# Fitting a nanobody to bacterial phosphatidylserine decarboxylase

How can a binder cover oily side chains without stranding the charges beside them? This site on bacterial phosphatidylserine decarboxylase mixes both across its helices and loops. Burying a nonpolar group generally helps binding, whereas burying a charge is costly unless a partner replaces the water it loses.

The target sequence, possibly just one domain, is: MHDDLNKQFREAYQKASNTKQKLPQDIMLKLYAYYKQAVQGDHFPFTPDFNIRNAFKFNAWAQLKGIPSDEAKQEYINLVNSIIK

The binder starts as this 119-residue nanobody: QWQLVESGGGLVQAGGSLRLSCTASGFDYSSLVMGWYRQTAGNEREWVAFIIYEGRALYADSVKGRFTISRDNAKNTVYLQMNSLKPEDTAVYYCAAADFDDEDGPDYWGQGTPVTVSS

Here is the predicted structure of the unmutated complex.
């Protein structure tokens, strides 16, 4: 589980990072949120200055509170594979 | 050549409702984040709600649960449904728009529509 999952997660991250597809804004926010939840866990309050894009990012991440890292990795993988070639 | 045209403001009793509308023209509408700010006398404009093209919304804590922002992409129009209005909601409400990929704040503003909530 962990080795295969972590490999798939790294591959999905690479695929998403290298894509030249223009992604819908909601998809970009979901990818950001699942990645942060997977690697850092629950959102912690850190907002230096108001920025609309960052407010959406942090809100999307905060909505994943309590989701375990492995579940967040799986959701990230699923989303990348469903939307990115 | 761009425009943001607001409507729907007015006078309403506390506990009442109003629906604000804002229609955008002259933009690449799919890249816009649209929303609302409000301003009371002597204060800076404060954000109220934003919505992206796909419908994800963000609300200020002071209005969460009472206000709903929605978007009709076929009409390039954003709505703010304001329920359970309180006197402290009295303000001039401004439609605002920004390119989501632009890190700066809203670059585009409507003329503002006054809302007065009486007790």
């Amino acid at each position: 589980m962990h080795d295969d999952l972590n490999k798939q997660f790294r591959e999905a991250y690479q695929k998403a990072s290298n894509t030249k597809q223009k992604l819908p804004q909601d998809i970009m926010l979901k990818l950001y949120a699942y990645y942060k939840q997977a690697v850092q866990g629950d959102h912690f309050p850190f907002t230096p200055d108001f920025n609309i894009r960052n407010a959406f990012k942090f809100n999307a991440w905060a909505q994943l509170k309590g989701i375990p890292s492995d579940e967040a990795k799986q959701e990230y993988i699923n989303l990348v594979n469903s939307i990115i070639k | 050549q761009w425009q943001l045209v607001e409507s729907g403001g007015g006078l309403v009793q506390a506990g009442g409702s109003l629906r604000l509308s804002c229609t955008a023209s002259g933009f690449d509408y799919s890249s816009l984040v649209m929303g609302w700010y409000r301003q009371t006398a002597g204060n800076e404009r404060e954000w109220v709600a934003f919505i992206i093209y796909e419908g994800r919304a963000l609300y200020a804590d002071s209005v969460k649960g009472r206000f709903t922002i929605s978007r009709d992409n076929a009409k390039n129009t954003v709505y703010l449904q304001m329920n359970s209005l309180k006197p402290e909601d009295t303000a001039v409400y401004y439609c605002a728009a920004a390119d989501f990929d632009d890190e700066d704040g809203p670059d585009y503003w409507g003329q503002g529509t006054p809302v007065t909530v009486s007790s």

All structures and outcomes here are predictions, and none rests on measurement. Numbering runs sequentially along each chain, with no antibody scheme. Each step mutates the reference, meaning the best design so far.

## Step 1: S31G and R56K

Binder Ser31, in the binding loop CDR1, makes a backbone hydrogen bond to target Gln25. Arg56, in CDR2, forms a salt bridge with target Asp26 and leans on target Phe56. Do S31G and R56K leave binding increased, decreased or unchanged?

Predicted binding is decreased. No reliable pose emerges, so contacts cannot explain the loss or single out either mutation.

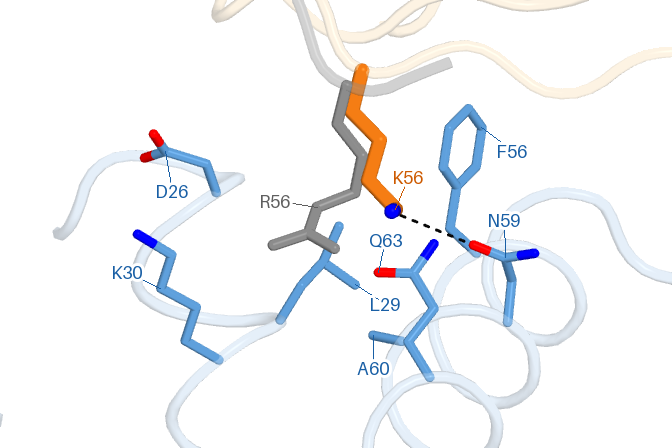
R56K near target Asp26 and Phe56, with the old side chain gray, the new one orange and target residues blue. Only one of the repeated predictions is pictured each time, with dashes for its possible hydrogen bonds; the text goes by what most predictions agree on, which may be fewer bonds.

## Step 2: S31R

Binder Ser31, with its backbone bond to target Gln25, now becomes arginine. Does S31R weaken or strengthen the association?

It strengthens the predicted association greatly, and this variant becomes the reference. Arg31 only grazes target Lys22 and Gln25, but binder Tyr37 gains a hydrogen bond to the backbone of target Ile52, and binder Phe50 reaches target Asn51 and Ala55. The binder's Arg56 salt bridge and some Phe100 packing disappear. The benefit probably lies in how the whole nanobody settles.

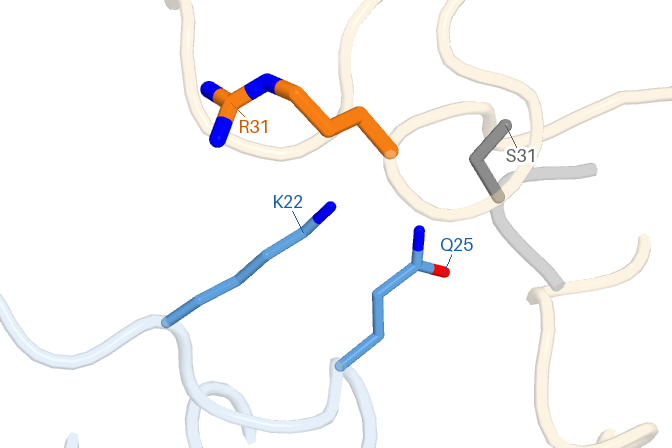
S31R beside target Lys22 and Gln25.

## Step 3: G35A and E54S

Gly35 in CDR1 brushes target Ile52. Glu54 in CDR2 lies along target Pro24, Gln25 and Asp26, bonding to the backbone of the last two despite Asp26's like charge. Are G35A and E54S favourable for binding?

No, the pair is predicted to be very unfavourable. Ala35 has no lasting contact, Ser54 holds only target Asp26, and binder Tyr37 loses its bond. Serine may be too short, though the alanine could also be responsible.

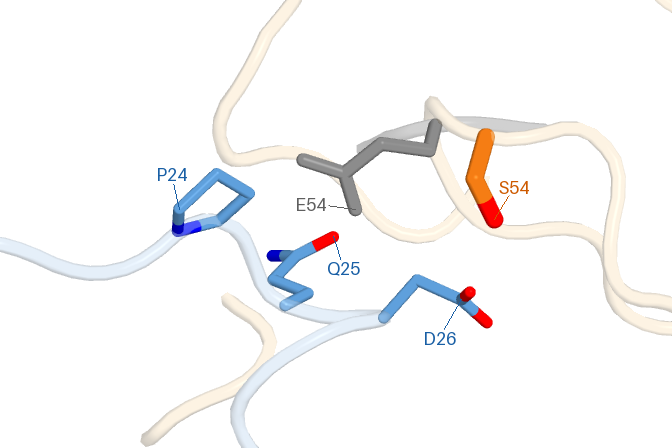
E54S beside target Pro24, Gln25 and Asp26.

## Step 4: F50K

Binder Phe50, in CDR2, rests against target Asn51, Ile52, Ala55 and Phe56. How does F50K affect the thermodynamic favourability of binding?

It goes down sharply in the prediction, and no dependable pose is found. Lysine presumably suits this largely nonpolar patch poorly, offering a charge in place of a broad ring.

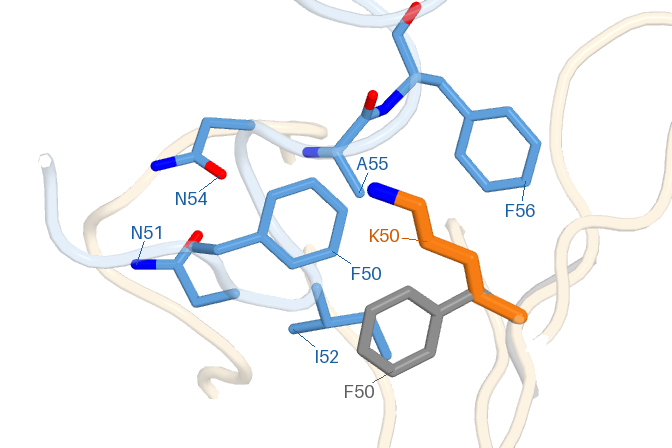
F50K laid onto the earlier pose, near target Asn51, Ile52, Ala55 and Phe56.

## Step 5: E54D and A98R

Binder Glu54 spans target Pro24 to Asp26, while Ala98 in CDR3 touches target Arg53. Is it true that E54D and A98R would leave binding unaffected?

No, predicted binding drops steeply. Asp54 reaches only target Asp26, Arg98 meets target Ile52, and binder Asp102, Gly105 and Pro106 lose their backbone bonds to target Arg53. Either the shorter acid or a bulky cation crowding Arg53 could be the cause.

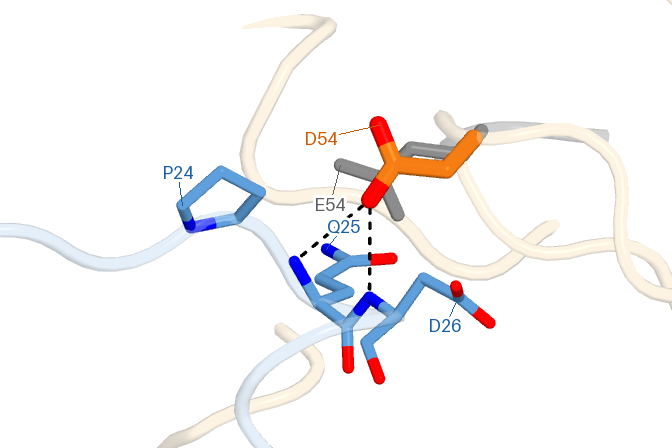
E54D beside target Pro24, Gln25 and Asp26.

## Step 6: V33I and I52A

Val33 in CDR1 contacts target Ile52 and Phe56. The binder's own Ile52, in CDR2, meets target Gln25, Asp26 and Phe56. Is the V33I and I52A variant likely to gain or lose affinity?

It is expected to lose affinity. Ile33 keeps the same partners, but Ala52 retains only target Phe56, and binder Glu54 loses its bond to target Asp26. Reduced bulk at binder position 52 is a plausible cause, although it is not tested alone.

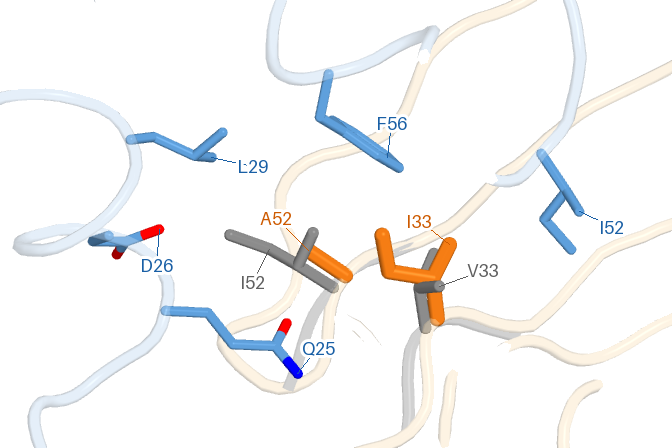
V33I and I52A among target Gln25, Asp26, Ile52 and Phe56.

## Step 7: R56F and D107Q

Binder Arg56 rests on target Phe56, and Asp107 in CDR3 forms a salt bridge with target Arg53. How would you classify the effect of R56F and D107Q on binding?

Computed binding is greatly decreased. The new ring touches target Leu29, while Gln107 finds no steady partner. Binder Asp101 takes over the salt bridge, but binder Tyr37 and Phe50 give up the contacts gained with S31R, suggesting a poorer overall fit.

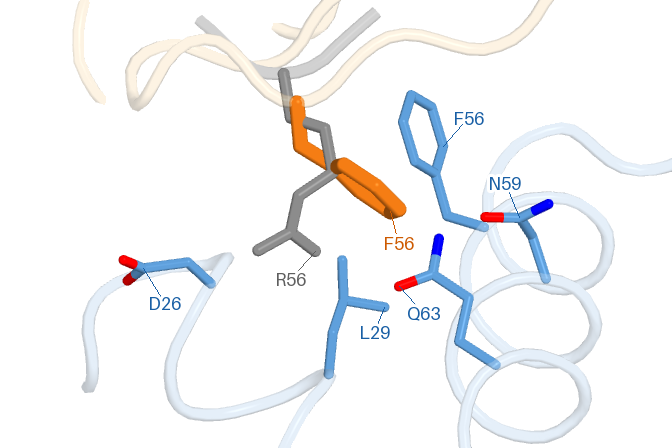
R56F near target Asp26, Leu29 and Phe56.

## Step 8: I51V

Ile51 in CDR2 makes only glancing contact with target Phe56. Does I51V weaken or strengthen the association?

It does neither appreciably in the model, and the reference keeps isoleucine. Valine skims the same residue, so the missing methyl group probably contributes little.

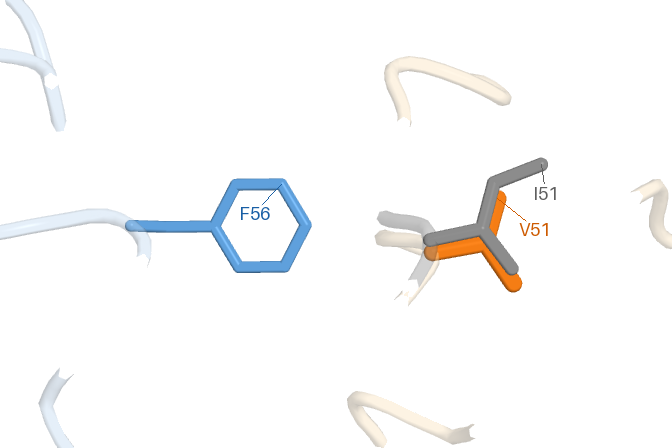
I51V near target Phe56.

## Step 9: R56N

Binder Arg56, lying against target Phe56, now changes alone. Could you say whether R56N is favourable for binding?

It is predicted to be strongly unfavourable. Asn56 scarcely reaches target Asp26, Leu29 and Phe56, and binder Tyr37 and Phe50 again lose their added contacts. Arginine's long chain may help seat the nanobody even without a salt bridge.

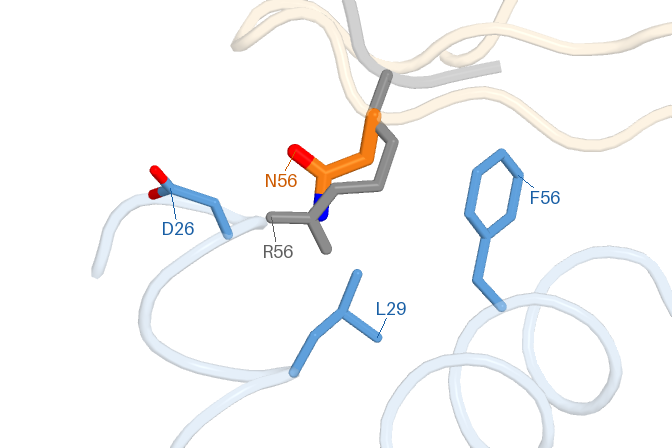
R56N near target Asp26, Leu29 and Phe56.

## Step 10: D102L

Asp102 in CDR3 bonds to target Arg53 through its own backbone. What does D102L do to the thermodynamic favourability of binding?

It is essentially unaffected in the prediction, and the mutation is not kept. Leu102 makes the same bond, which probably explains the tolerance: the backbone atoms survive the swap.

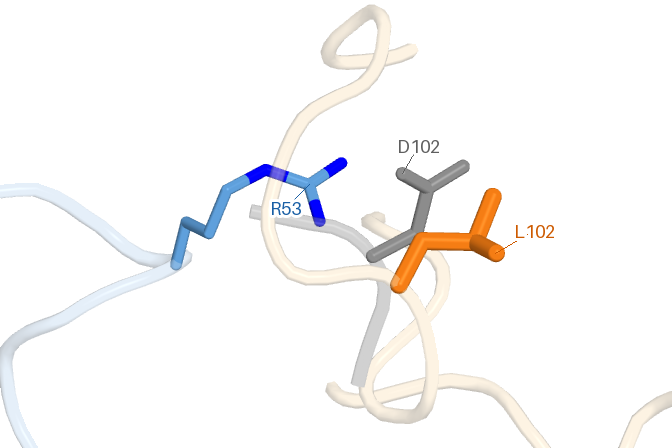
D102L beside target Arg53.

## Step 11: R31D

Binder Arg31 has only light contact with target Lys22 and Gln25. Is it true that R31D would leave binding unaffected?

No, modelled binding falls a long way. Asp31 gains a salt bridge with target Lys22, and binder Arg56 regains one with target Asp26, yet the added contacts of binder Tyr37 and Phe50 vanish. The fit that accompanies Arg31 seems to be worth more than these ion pairs.

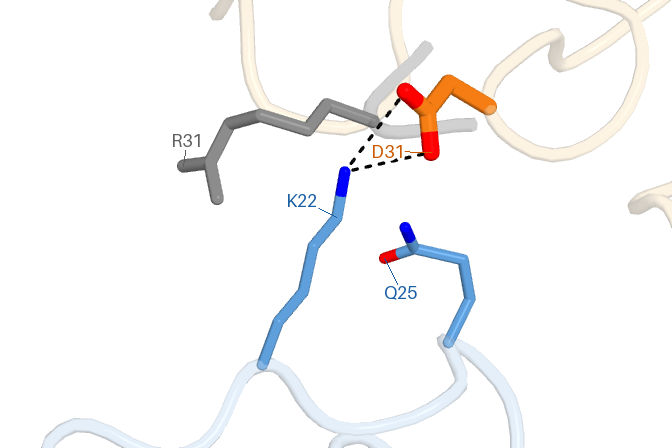
R31D beside target Lys22 and Gln25.

## Step 12: F50L

Binder Phe50 covers target Asn51, Ile52, Ala55 and Phe56, and leucine is a smaller nonpolar substitute. Is F50L likely to gain or lose affinity?

It is expected to lose much affinity. Leu50 reaches only target Ile52 and Phe56, and the bond from binder Tyr37 breaks. Being hydrophobic is apparently insufficient without the ring's breadth.

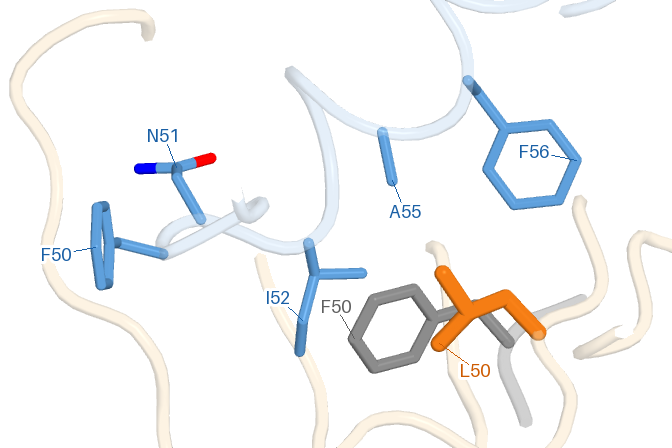
F50L among target Asn51, Ile52, Ala55 and Phe56.

## Step 13: F50S

Small, polar serine now replaces binder Phe50 over that same patch. Does F50S leave binding increased, decreased or unchanged?

Predicted binding is heavily decreased. Ser50 touches only target Phe56. Taken with lysine and leucine, this suggests that the patch needs a large aromatic face.

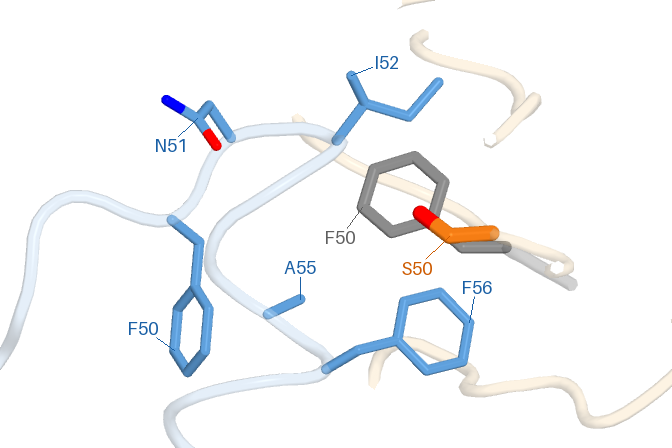
F50S among target Asn51, Ile52, Ala55 and Phe56.

## Step 14: F100I and D101A

In CDR3, Phe100 sits against target Gln25, Met28 and Leu29, and Asp101 against target Met28. Do F100I and D101A weaken or strengthen the association?

They strengthen the predicted association, and both enter the reference. Ile100 contacts target Met28 and Arg53 and makes a backbone bond to target Lys57, while Ala101 just brushes Met28. Binder Ile52 also gains target Leu29, and binder Ala98 gains target Ile52. The loop may nestle in better, but neither mutation can claim the credit alone.

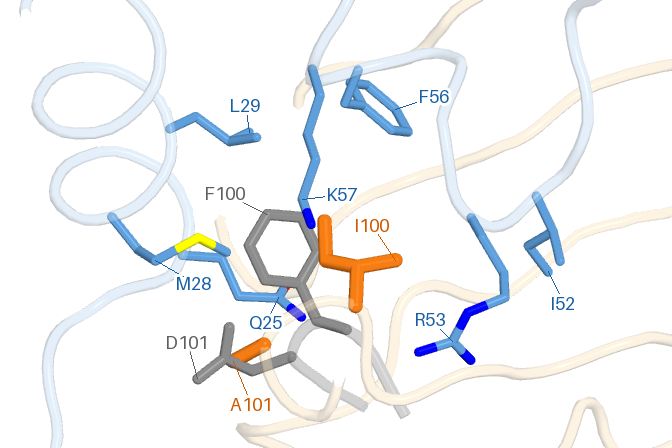
F100I and D101A near target Met28, Arg53 and Lys57.

## Step 15: E54R and I100R

Binder Glu54 bonds to the target backbone at Gln25 and Asp26, and binder Ile100 engages target Met28, Arg53 and Lys57. Are E54R and I100R favourable changes?

No, they are computed to be highly unfavourable, with no trustworthy pose to inspect. Arg54 might forfeit glutamate's hydrogen bonds, and Arg100 might be repelled by the target's nearby positive charges.

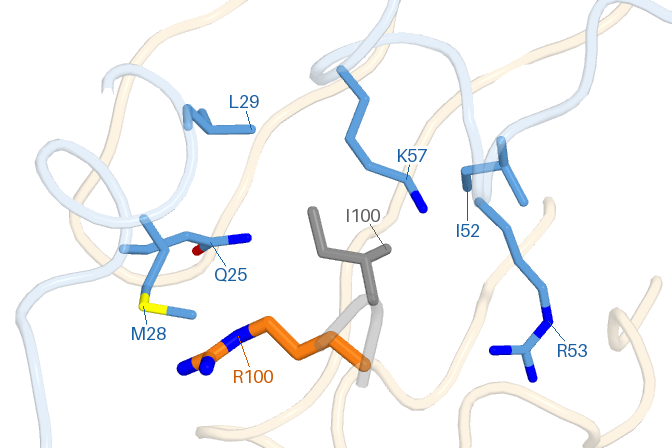
I100R near target Met28, Arg53 and Lys57.

## Step 16: I100E

Binder Ile100, beside target Met28, Arg53 and Lys57, now becomes an acid. How does I100E affect the thermodynamic favourability of binding?

It goes far down in the prediction. Glu100 bonds to target Gln25 and abandons isoleucine's contacts. Despite the neighbouring cations, this position appears to prefer nonpolar packing.

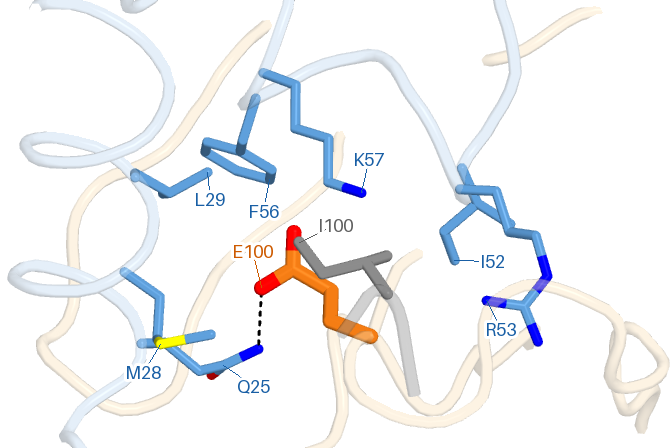
I100E near target Gln25, Met28, Arg53 and Lys57.

## Step 17: I52F and A97D

Binder Ile52 fits against target Gln25, Asp26, Leu29 and Phe56, while Ala97 in CDR3 grazes target Ile52. Would I52F and A97D leave binding unaffected?

No, predicted binding drops severely, and the pose is too uncertain to show why. The ring may be too bulky, or the aspartate may bury an unpaired charge.

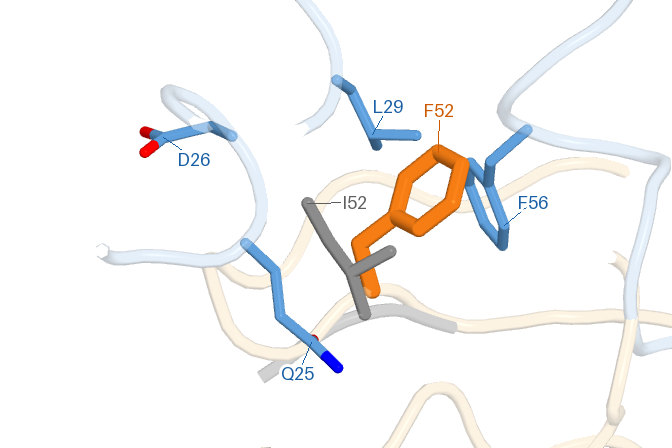
I52F laid onto the earlier pose, near target Gln25, Asp26, Leu29 and Phe56.

## Step 18: L58E

Leu58 in CDR2 covers target Ala55, Phe56 and Asn59. Would you expect L58E to gain or lose affinity?

A large loss of affinity is predicted. Glu58 merely skims target Gln63, and binder Ile100 loses its bond to target Lys57. A carboxylate probably resists shedding water to cover this mostly nonpolar surface.

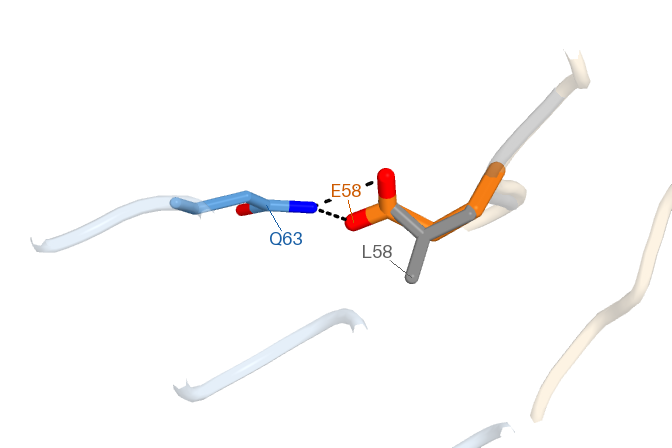
L58E near target Gln63, with the old binder laid onto the new pose.

## The design with S31R, F100I and D101A

The best design overall carries these three mutations: QWQLVESGGGLVQAGGSLRLSCTASGFDYSRLVMGWYRQTAGNEREWVAFIIYEGRALYADSVKGRFTISRDNAKNTVYLQMNSLKPEDTAVYYCAAADIADEDGPDYWGQGTPVTVSS

It is predicted to bind far better than the starting nanobody, although confidence in its modelled interface is only moderate.

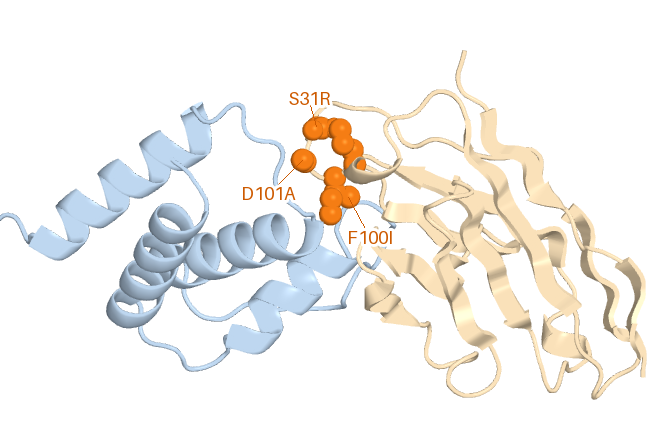
The whole final complex, with the target pale blue, the binder pale orange and side chains that differ from the start as orange spheres.

## What does this target want from a binder?

The predictions favour a nonpolar core around target Ile52 and Phe56, supplied by binder Val33, Phe50, Ile52 and Leu58. The clearest preferences are an aromatic ring at binder position 50 and a hydrophobic side chain at 58. Binder position 100 also does best when nonpolar, particularly as isoleucine together with Ala101.

Around that core, they favour polar anchors. Binder Tyr37 and Glu54 bond to the target's backbone, while the CDR3 backbone and binder Asp107 hold target Arg53, although Glu54 and Asp107 change only in paired mutations and Tyr37 is never varied. Arginine is preferred at binder positions 31 and 56, apparently for the overall fit it supports. Positions 51 and 102 tolerate the substitutions tried.

The predictions argue against shrinking binder Phe50 or Arg56, against putting charges at binder positions 50, 58 or 100, and against gaining a salt bridge at the expense of the core's fit.